# Side-chain replacements in a nanobody against a DUF503 protein

A lone tyrosine, set on a strand, distinguishes the site examined here on a DUF503 domain-containing protein from a Bacillota bacterium. Beside that strand runs a helical face that mixes charged and polar side chains with small hydrophobic ones. The binder is a nanobody (VHH) of 114 residues. All structures and outcomes described here are computed, and none comes from an experiment.

Target sequence: MVIGVLEIQLYLHGVRSLKGKRSLLQPLLHKLRRKFNVSVLETGARDLWQRSEVAVVCAAATPALAHRELEAVLAFTQREPGLEISDYTLEII

Starting nanobody sequence: QVQLVESGGGLVQVGGSLRLSCVVSGSIPHFGIVGWYRQAPGKRREMVADITSYGNTDYAGSVKGRFTISRDNAKKTSYLQMNNVKPEDTGVYYCRLLSGGSYWGQGTQVTVSS

This is the structural model for those sequences.
Amino acid sequence: MVIGVLEIQLYLHGVRSLKGKRSLLQPLLHKLRRKFNVSVLETGARDLWQRSEVAVVCAAATPALAHRELEAVLAFTQREPGLEISDYTLEII
Amino acid sequence: QVQLVESGGGLVQVGGSLRLSCVVSGSIPHFGIVGWYRQAPGKRREMVADITSYGNTDYAGSVKGRFTISRDNAKKTSYLQMNNVKPEDTGVYYCRLLSGGSYWGQGTQVTVSS
């Protein structure tokens, strides 16, 4: 068993309030939890309007399975309108 | 440093076909997710297709059934096969790589004429 950890830095285009940020970010987090077998939370930049740091964690039988799941999460996130992935890290432990 | 070079753009007639290529060079930890995006004049850049390092693909609804994304891992290259092109497919096509970071190509122009 391995643990995969994906950390995503997001830029949120055109957001002008924390309420606006939540309206864009919370649907993404909800979709990720429903579509993938992962734990998801915002881990940083919570007080910034146009930035978010999000962690995604999975347990998998092998490193390849963990990488495949987390790469699918990354691809799904990149497809969300209004969000831009500015950076990420992916680690298997 | 990482460099993405798109090629294969040009003029194509409505209903015709065109194949775009994106070649990745430079030092990357792995040949990760490749996405193809396009931008028409006056519009936002939109995702057209992407492909994971495991070969899983997804497509925008407007191109599904007409475009096919593929990859050649040995050559660090992605292809976008565009079939049955329509006037709304006109724009600049960009490839994007997610591989320990986010990288973009310079774009290649596709123009669909009647």

Numbering is sequential along each chain and follows no antibody scheme. The target residues discussed lie between Ala64 and Thr89, and all others belong to the binder.

In the starting model, the binder's CDR1 and CDR2 loops, together with framework residues Tyr37 and Met47, meet the helical face from Ala64 to Arg79. CDR3 reaches from the target's Leu74 and Gln78 across to the strand bearing Ile85 and Tyr88. Each trial makes one or two replacements in the incumbent, the best design so far, and is compared with it.

Trial 1. L98Y, in CDR3, ranks lower than the starting design and is dropped. Binder Leu98 packs against the target's Leu74, Gln78 and Tyr88, and its backbone hydrogen-bonds to Tyr88. The variant has no reliable pose, so its contacts are unknown. A rigid, hydroxyl-bearing ring may fit poorly between helix and strand.

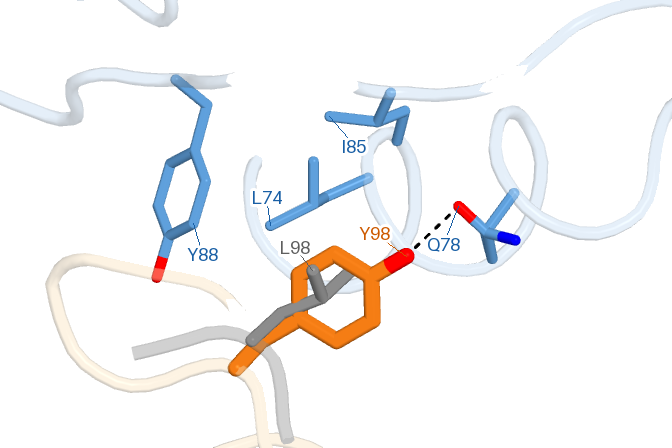
L98Y beside target Leu74, Gln78, Ile85 and Tyr88, with the old side chain in gray, the new one in orange and the target's residues in blue. In every panel, a dashed line is a polar contact in that particular model; some don't hold up in repeat predictions, and the text doesn't count them.

Trial 2. Y54K, in CDR2, is strongly disfavored by the calculation and is discarded. Binder Tyr54 packs on the target's His67 and Arg68 and hydrogen-bonds to His67 and the backbone of Ala64. With lysine, the binder cannot be placed with confidence. Losing the ring is a plausible cause, perhaps compounded by a positive charge near Arg68.

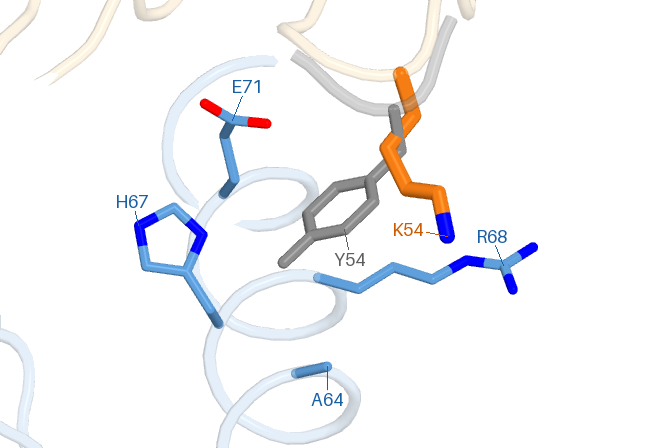
Y54K with target Ala64, His67, Arg68 and Glu71.

Trial 3. S99N, in CDR3, ranks far worse, leaving the starting design in place. Binder Ser99 hydrogen-bonds to target Tyr88 through its backbone, which asparagine could in principle do too, yet the variant yields no dependable pose. The contacts do not explain this, although the loop may need a small residue here.

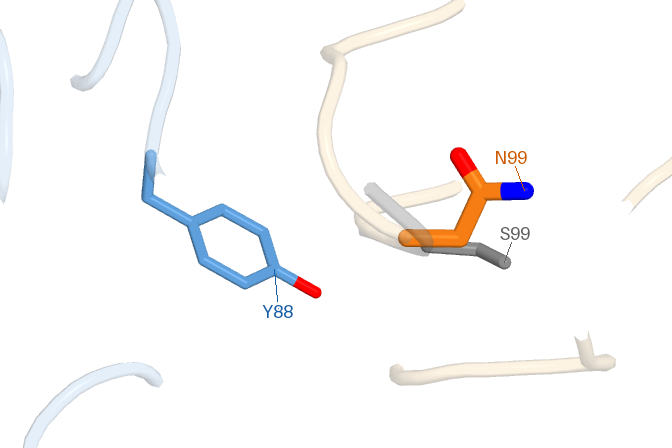
S99N next to target Tyr88.

Trial 4. N56E, in CDR2, is predicted to stabilize the complex substantially and becomes the incumbent. Binder Asn56 only grazes the target's Arg68, whereas glutamate packs against it and forms a salt bridge. Pairing this positive charge is the likely source of the gain. CDR3 also adjusts: Leu98 trades packing on target Tyr88 for Ile85, and Gly100 gains a backbone-to-backbone hydrogen bond with Tyr88.

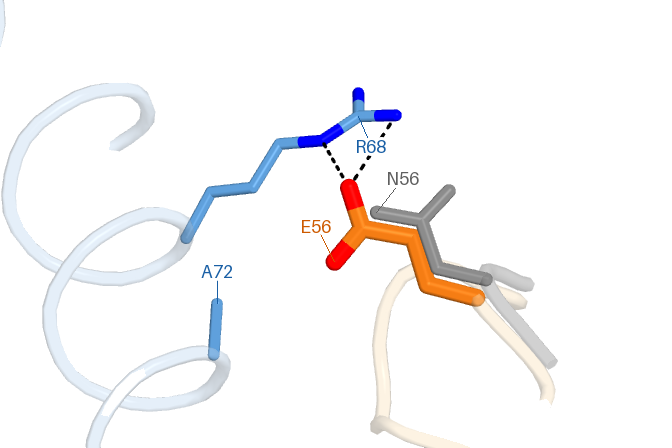
N56E with target Arg68 and Ala72.

Trial 5. L98F and G100R, both in CDR3, together rank far lower and are not kept. Phenylalanine retains the contacts of binder Leu98 and adds packing on target Tyr88, but Arg100 lacks glycine's backbone-to-backbone bond with that residue. Elsewhere, binder Glu56 stops packing on Arg68, and Arg96 loses its hydrogen bond to Gln78. The added bulk may displace the loop, though neither replacement can be blamed individually.

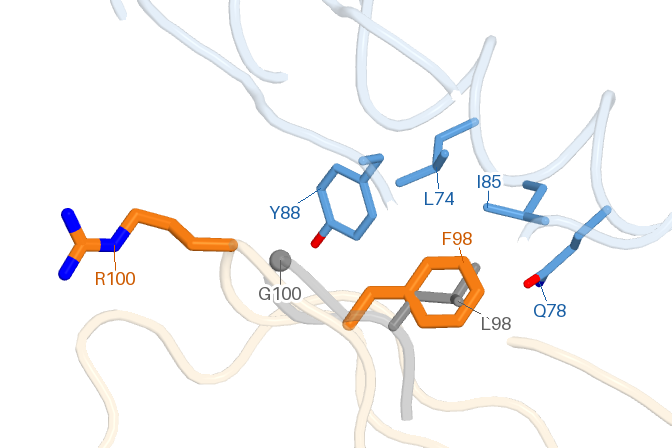
L98F and G100R with target Leu74, Gln78, Ile85 and Tyr88.

Trial 6. The calculation disfavors L98M, and leucine stays. Methionine keeps the packing on target Ile85 and reaches Leu74 and Tyr88, but leaves Gln78. Binder Gly100 loses its backbone-to-backbone bond with Tyr88, and Glu56 its packing on Arg68. Since tyrosine also ranks lower here, the space seems to suit leucine's particular shape.

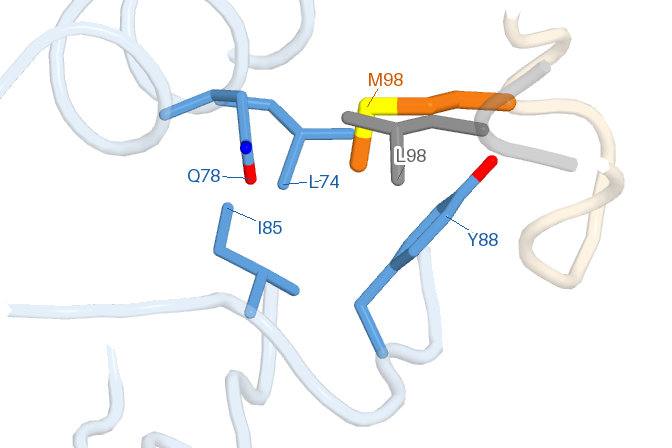
L98M among target Leu74, Gln78, Ile85 and Tyr88.

Trial 7. I33V in CDR1, combined with E56D in CDR2, ranks higher, and both replacements are carried forward. Each shortens a binder side chain by one carbon. Valine still packs on the target's Glu71 and Ala75 but no longer on Leu74, while aspartate keeps the salt bridge to Arg68 without the accompanying packing. These losses do not account for the improvement, and the share of each replacement is unknown.

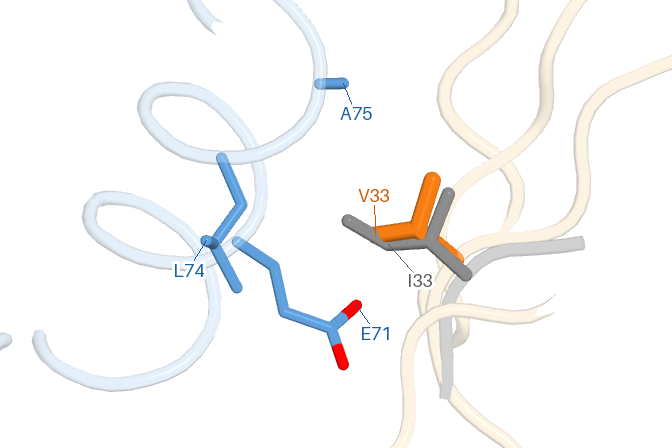
I33V with target Glu71, Leu74 and Ala75.

Trial 8. H30Y, in CDR1, is predicted to destabilize the complex and is set aside. Binder His30 packs on the target's His67 and hydrogen-bonds to Glu71. Tyrosine preserves only the packing, and the backbone-to-backbone bond between binder Gly100 and target Tyr88 also disappears. Histidine's ring nitrogen is probably better placed to reach the carboxylate than the more distant tyrosine hydroxyl.

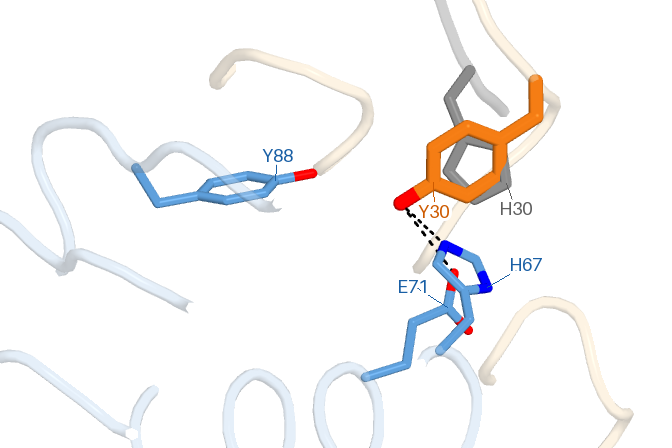
H30Y with target His67, Glu71 and Tyr88.

Trial 9. V33W ranks far below the incumbent, so valine is retained. Tryptophan keeps the packing on target Glu71 and Ala75, extends to Gln78 and adds a hydrogen bond from its backbone to Glu71. Binder Met47 also gains packing on Gln78. However, His30 loses its bond to Glu71, and Gly100 its backbone-to-backbone bond with Tyr88. The large indole may prop the neighboring loops away from their partners.

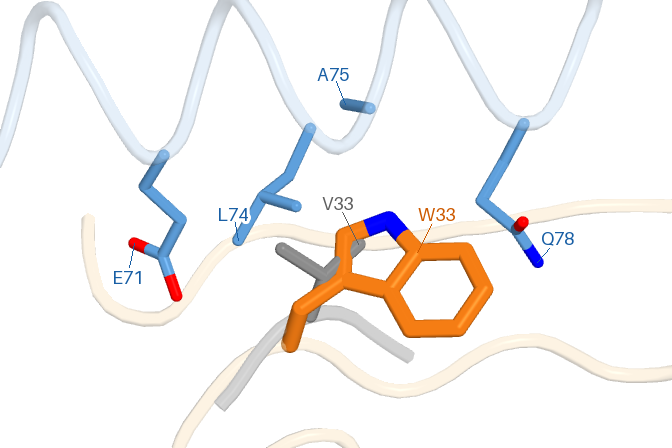
V33W against target Glu71, Leu74, Ala75 and Gln78.

Trial 10. D50Y in CDR2 and L98I in CDR3 are jointly predicted to destabilize the complex greatly, and neither is adopted. Binder Asp50 forms a salt bridge with target Arg79, which tyrosine exchanges for packing on Ala75. Ile98 packs on Gln78 and Tyr88 but lacks leucine's contact with Ile85 and its backbone bond to Tyr88. Binder His30 also leaves His67 and Glu71, and Asp58 stops packing on Arg79. The lost salt bridge is one plausible cause among several.

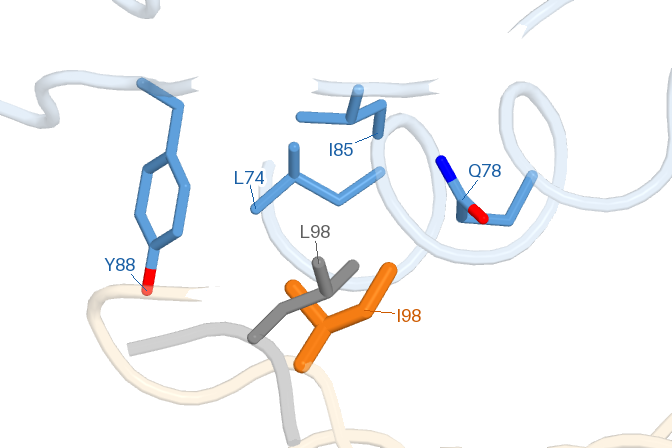
L98I with target Leu74, Gln78, Ile85 and Tyr88.

Trial 11. D50E ranks much worse, and aspartate remains. Glutamate keeps the salt bridge to target Arg79, packs on Ala75 and Arg79, and hydrogen-bonds to Gln78, where binder Tyr37 also gains packing. Farther away, His30 loses its contacts with His67 and Glu71, and Gly100 its backbone-to-backbone bond with Tyr88. Because the charge is unchanged, length is the likely problem: accommodating the extra carbon may shift the whole binder.

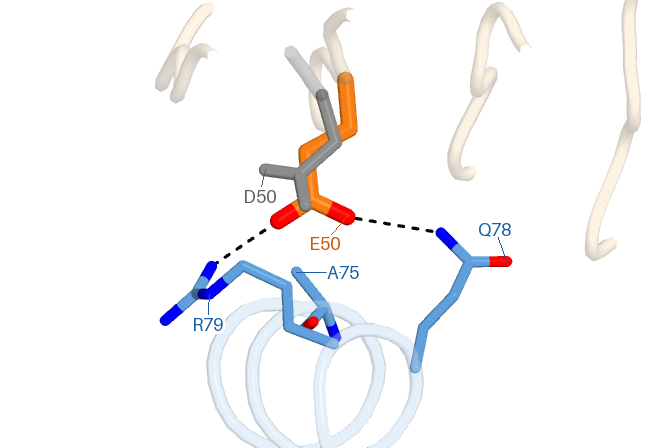
D50E with target Ala75, Gln78 and Arg79.

Trial 12. Y54E is heavily disfavored and is not carried forward. In place of binder Tyr54's packing and hydrogen bonding around target His67 and Arg68, the calculation finds no trustworthy pose. Glutamate could complement Arg68, yet it ranks far lower, as lysine does. This points to loss of the tyrosine ring, more than the sign of the charge, as the cause.

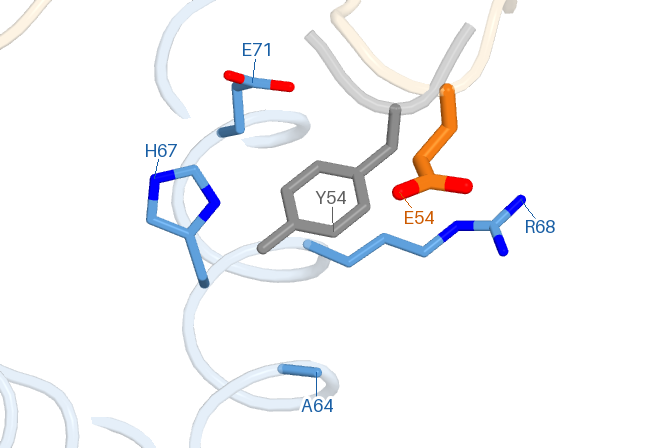
Y54E near target Ala64, His67, Arg68 and Glu71.

Trial 13. D58N, in CDR2, is favored by the calculation and joins the incumbent. Binder Asp58 both packs on target Arg79 and forms a salt bridge with it, whereas asparagine keeps only the packing. A lost salt bridge does not explain a gain. Possibly, with binder Asp50 already paired to Arg79, another carboxylate adds more repulsion and desolvation cost than attraction.

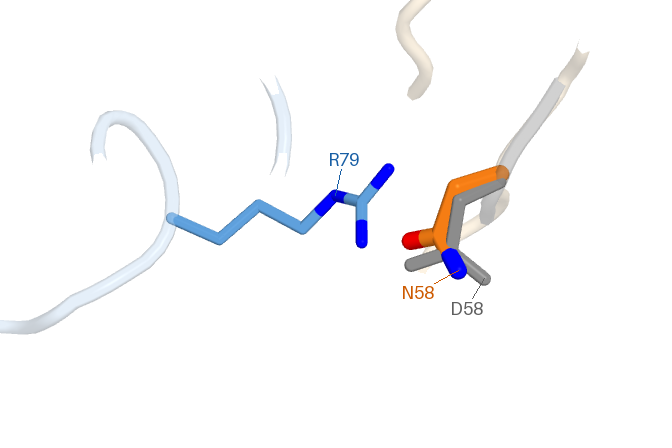
D58N beside target Arg79.

Trial 14. With S99R the design ranks far lower, so serine is kept. Arginine makes only marginal contact with target Tyr88, and the hydrogen bonds from the binder backbone at positions 99 and 100 to that residue vanish. Val33 also leaves Ala75. New contacts from binder Tyr54 to the Ala64 backbone and from Leu98 to Leu74 evidently do not compensate. Taken with the asparagine result, this suggests that larger side chains at position 99 disrupt the loop's approach to the strand.

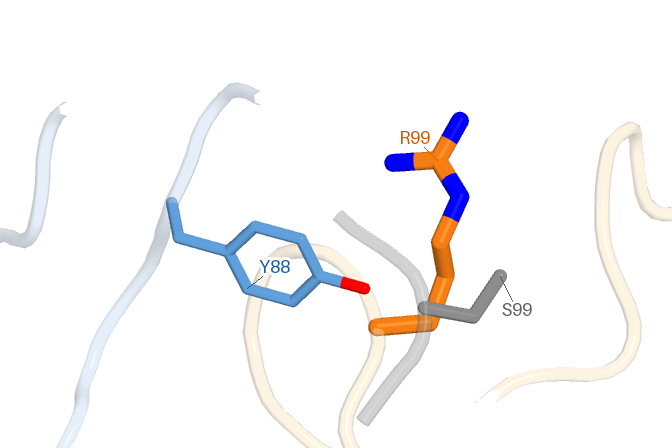
S99R beside target Tyr88.

Trial 15. Y54D is predicted to destabilize the complex severely and is dropped. In the incumbent, binder Tyr54 hydrogen-bonds to target His67 and packs on His67, Arg68 and Glu71. Aspartate replaces all of this with a salt bridge to Arg68, while binder Asp56 switches from Arg68 to Arg79. Asp50 gains packing on Arg79, but Thr52 leaves Glu71 and Leu98 leaves Gln78. The new charge pair appears to displace an existing one while sacrificing the ring's broad contact.

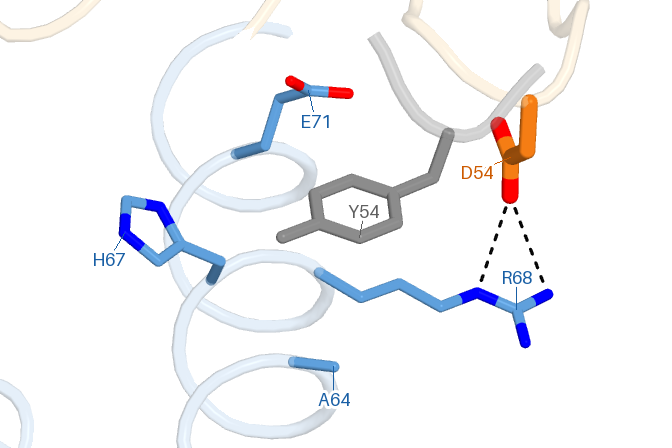
Y54D with target Ala64, His67, Arg68 and Glu71.

Trial 16. G100L ranks worse and leaves the incumbent unchanged. Leucine preserves the backbone hydrogen bonds of binder Gly100 to target Tyr88 and adds packing on it, so the contacts offer no explanation. The loop may adopt a backbone geometry that glycine reaches more easily.

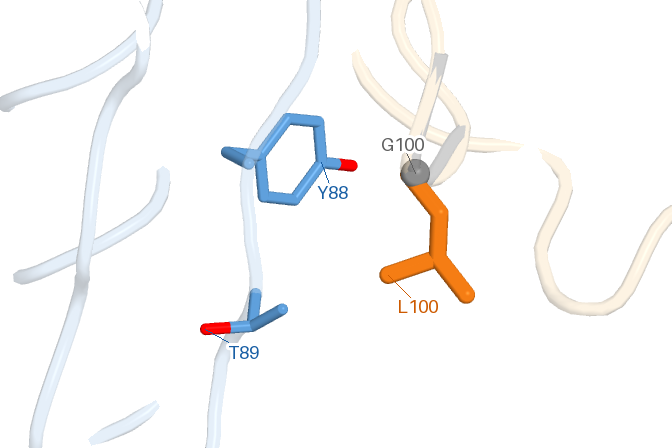
G100L with target Tyr88 and Thr89.

Trial 17. Y54H in CDR2, paired with R96E in CDR3, is strongly disfavored, and both are discarded. Binder Arg96 packs on target Gln78 and hydrogen-bonds to it and to the Ile85 backbone, a donor role that glutamate cannot fill. Histidine is aromatic but shorter than Tyr54, and may not span His67, Arg68 and Glu71. No convincing pose emerges, and the two effects cannot be separated.

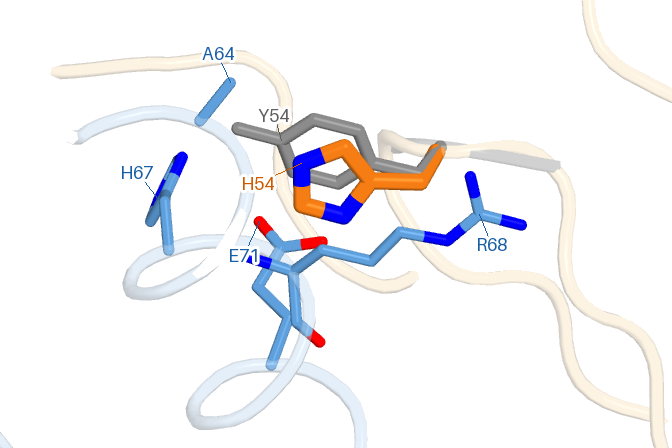
Y54H, with the variant laid onto the earlier design's pose, near target Ala64, His67, Arg68 and Glu71.

Trial 18. G100S and S102V, both in CDR3, together rank much lower and are not retained. Binder Ser102 only brushes the target's Ile85 and Ser86, whereas valine packs on both and on Asp87. Hydrogen bonds also appear from binder Asp50 to Gln78 and from Tyr54 to the Ala64 backbone. Against this, Ser100 lacks the backbone-to-backbone bond with Tyr88, Leu98 loses its packing on Gln78 and Ile85, and Thr52 leaves Glu71. The loop may be seated differently, through either replacement or both.

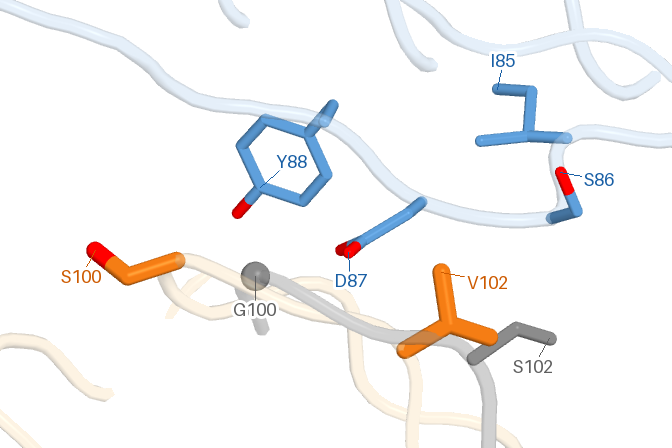
S102V and G100S along target Ile85, Ser86, Asp87 and Tyr88.

Trial 19. Y54E combined with G100M ranks far worse, and the incumbent stands. The pose is too uncertain to show what becomes of binder Tyr54's contacts on the helix or Gly100's bonds to target Tyr88. Y54E alone is strongly disfavored in trial 12 and could suffice here, so little can be concluded about methionine.

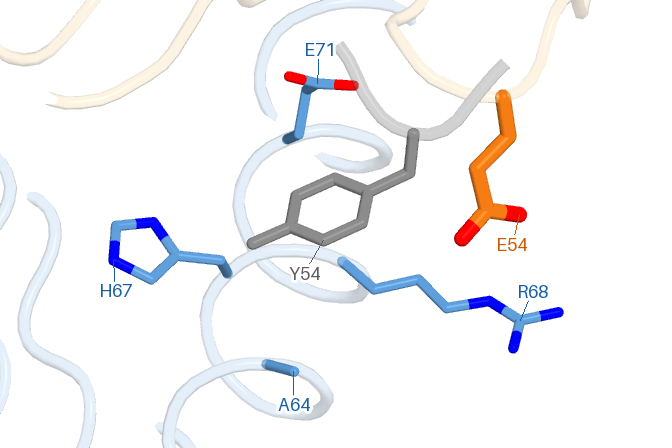
Y54E with target Ala64, His67, Arg68 and Glu71.

The best design overall is the one from trial 13, which differs from the start by I33V, N56D and D58N. It ranks far higher than the starting nanobody, and its interface is predicted with confidence.

Final nanobody sequence: QVQLVESGGGLVQVGGSLRLSCVVSGSIPHFGVVGWYRQAPGKRREMVADITSYGDTNYAGSVKGRFTISRDNAKKTSYLQMNNVKPEDTGVYYCRLLSGGSYWGQGTQVTVSS

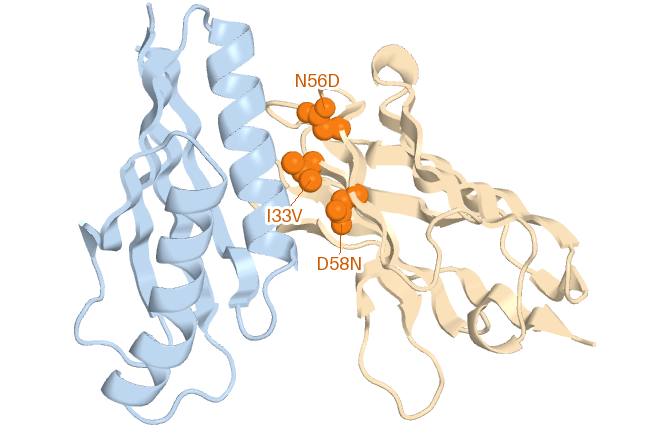
The whole final complex, with the target in pale blue, the binder in pale orange and the side chains that differ from the start as orange spheres.

On the helical face, the predictions favor a tyrosine at binder position 54, lying across target His67, Arg68 and Glu71, and an acid at position 56 paired with Arg68. Introducing that acid gives the largest predicted gain. Target Glu71 takes hydrogen bonds from binder His30 and Ser53, while a compact hydrophobic residue, Val33, covers Glu71 and Ala75. At target Arg79, the favored arrangement is a short acid, Asp50, beside a neutral Asn58. Target Gln78 is engaged by binder Tyr37, Met47 and Arg96, although none of these is varied alone.

At the strand, the predictions favor leucine at binder position 98, packed on target Gln78 and Ile85, followed by a small Ser99 and Gly100, with the backbone of this stretch hydrogen-bonded to Tyr88. They disfavor charged substitutes for Tyr54, a tyrosine in place of His30, a large ring at position 33, a longer acid at position 50, and bulkier side chains at positions 98 to 100. Added local contacts often come with losses elsewhere, so the favored side chains are those that fit their own partners while leaving the other loops in place.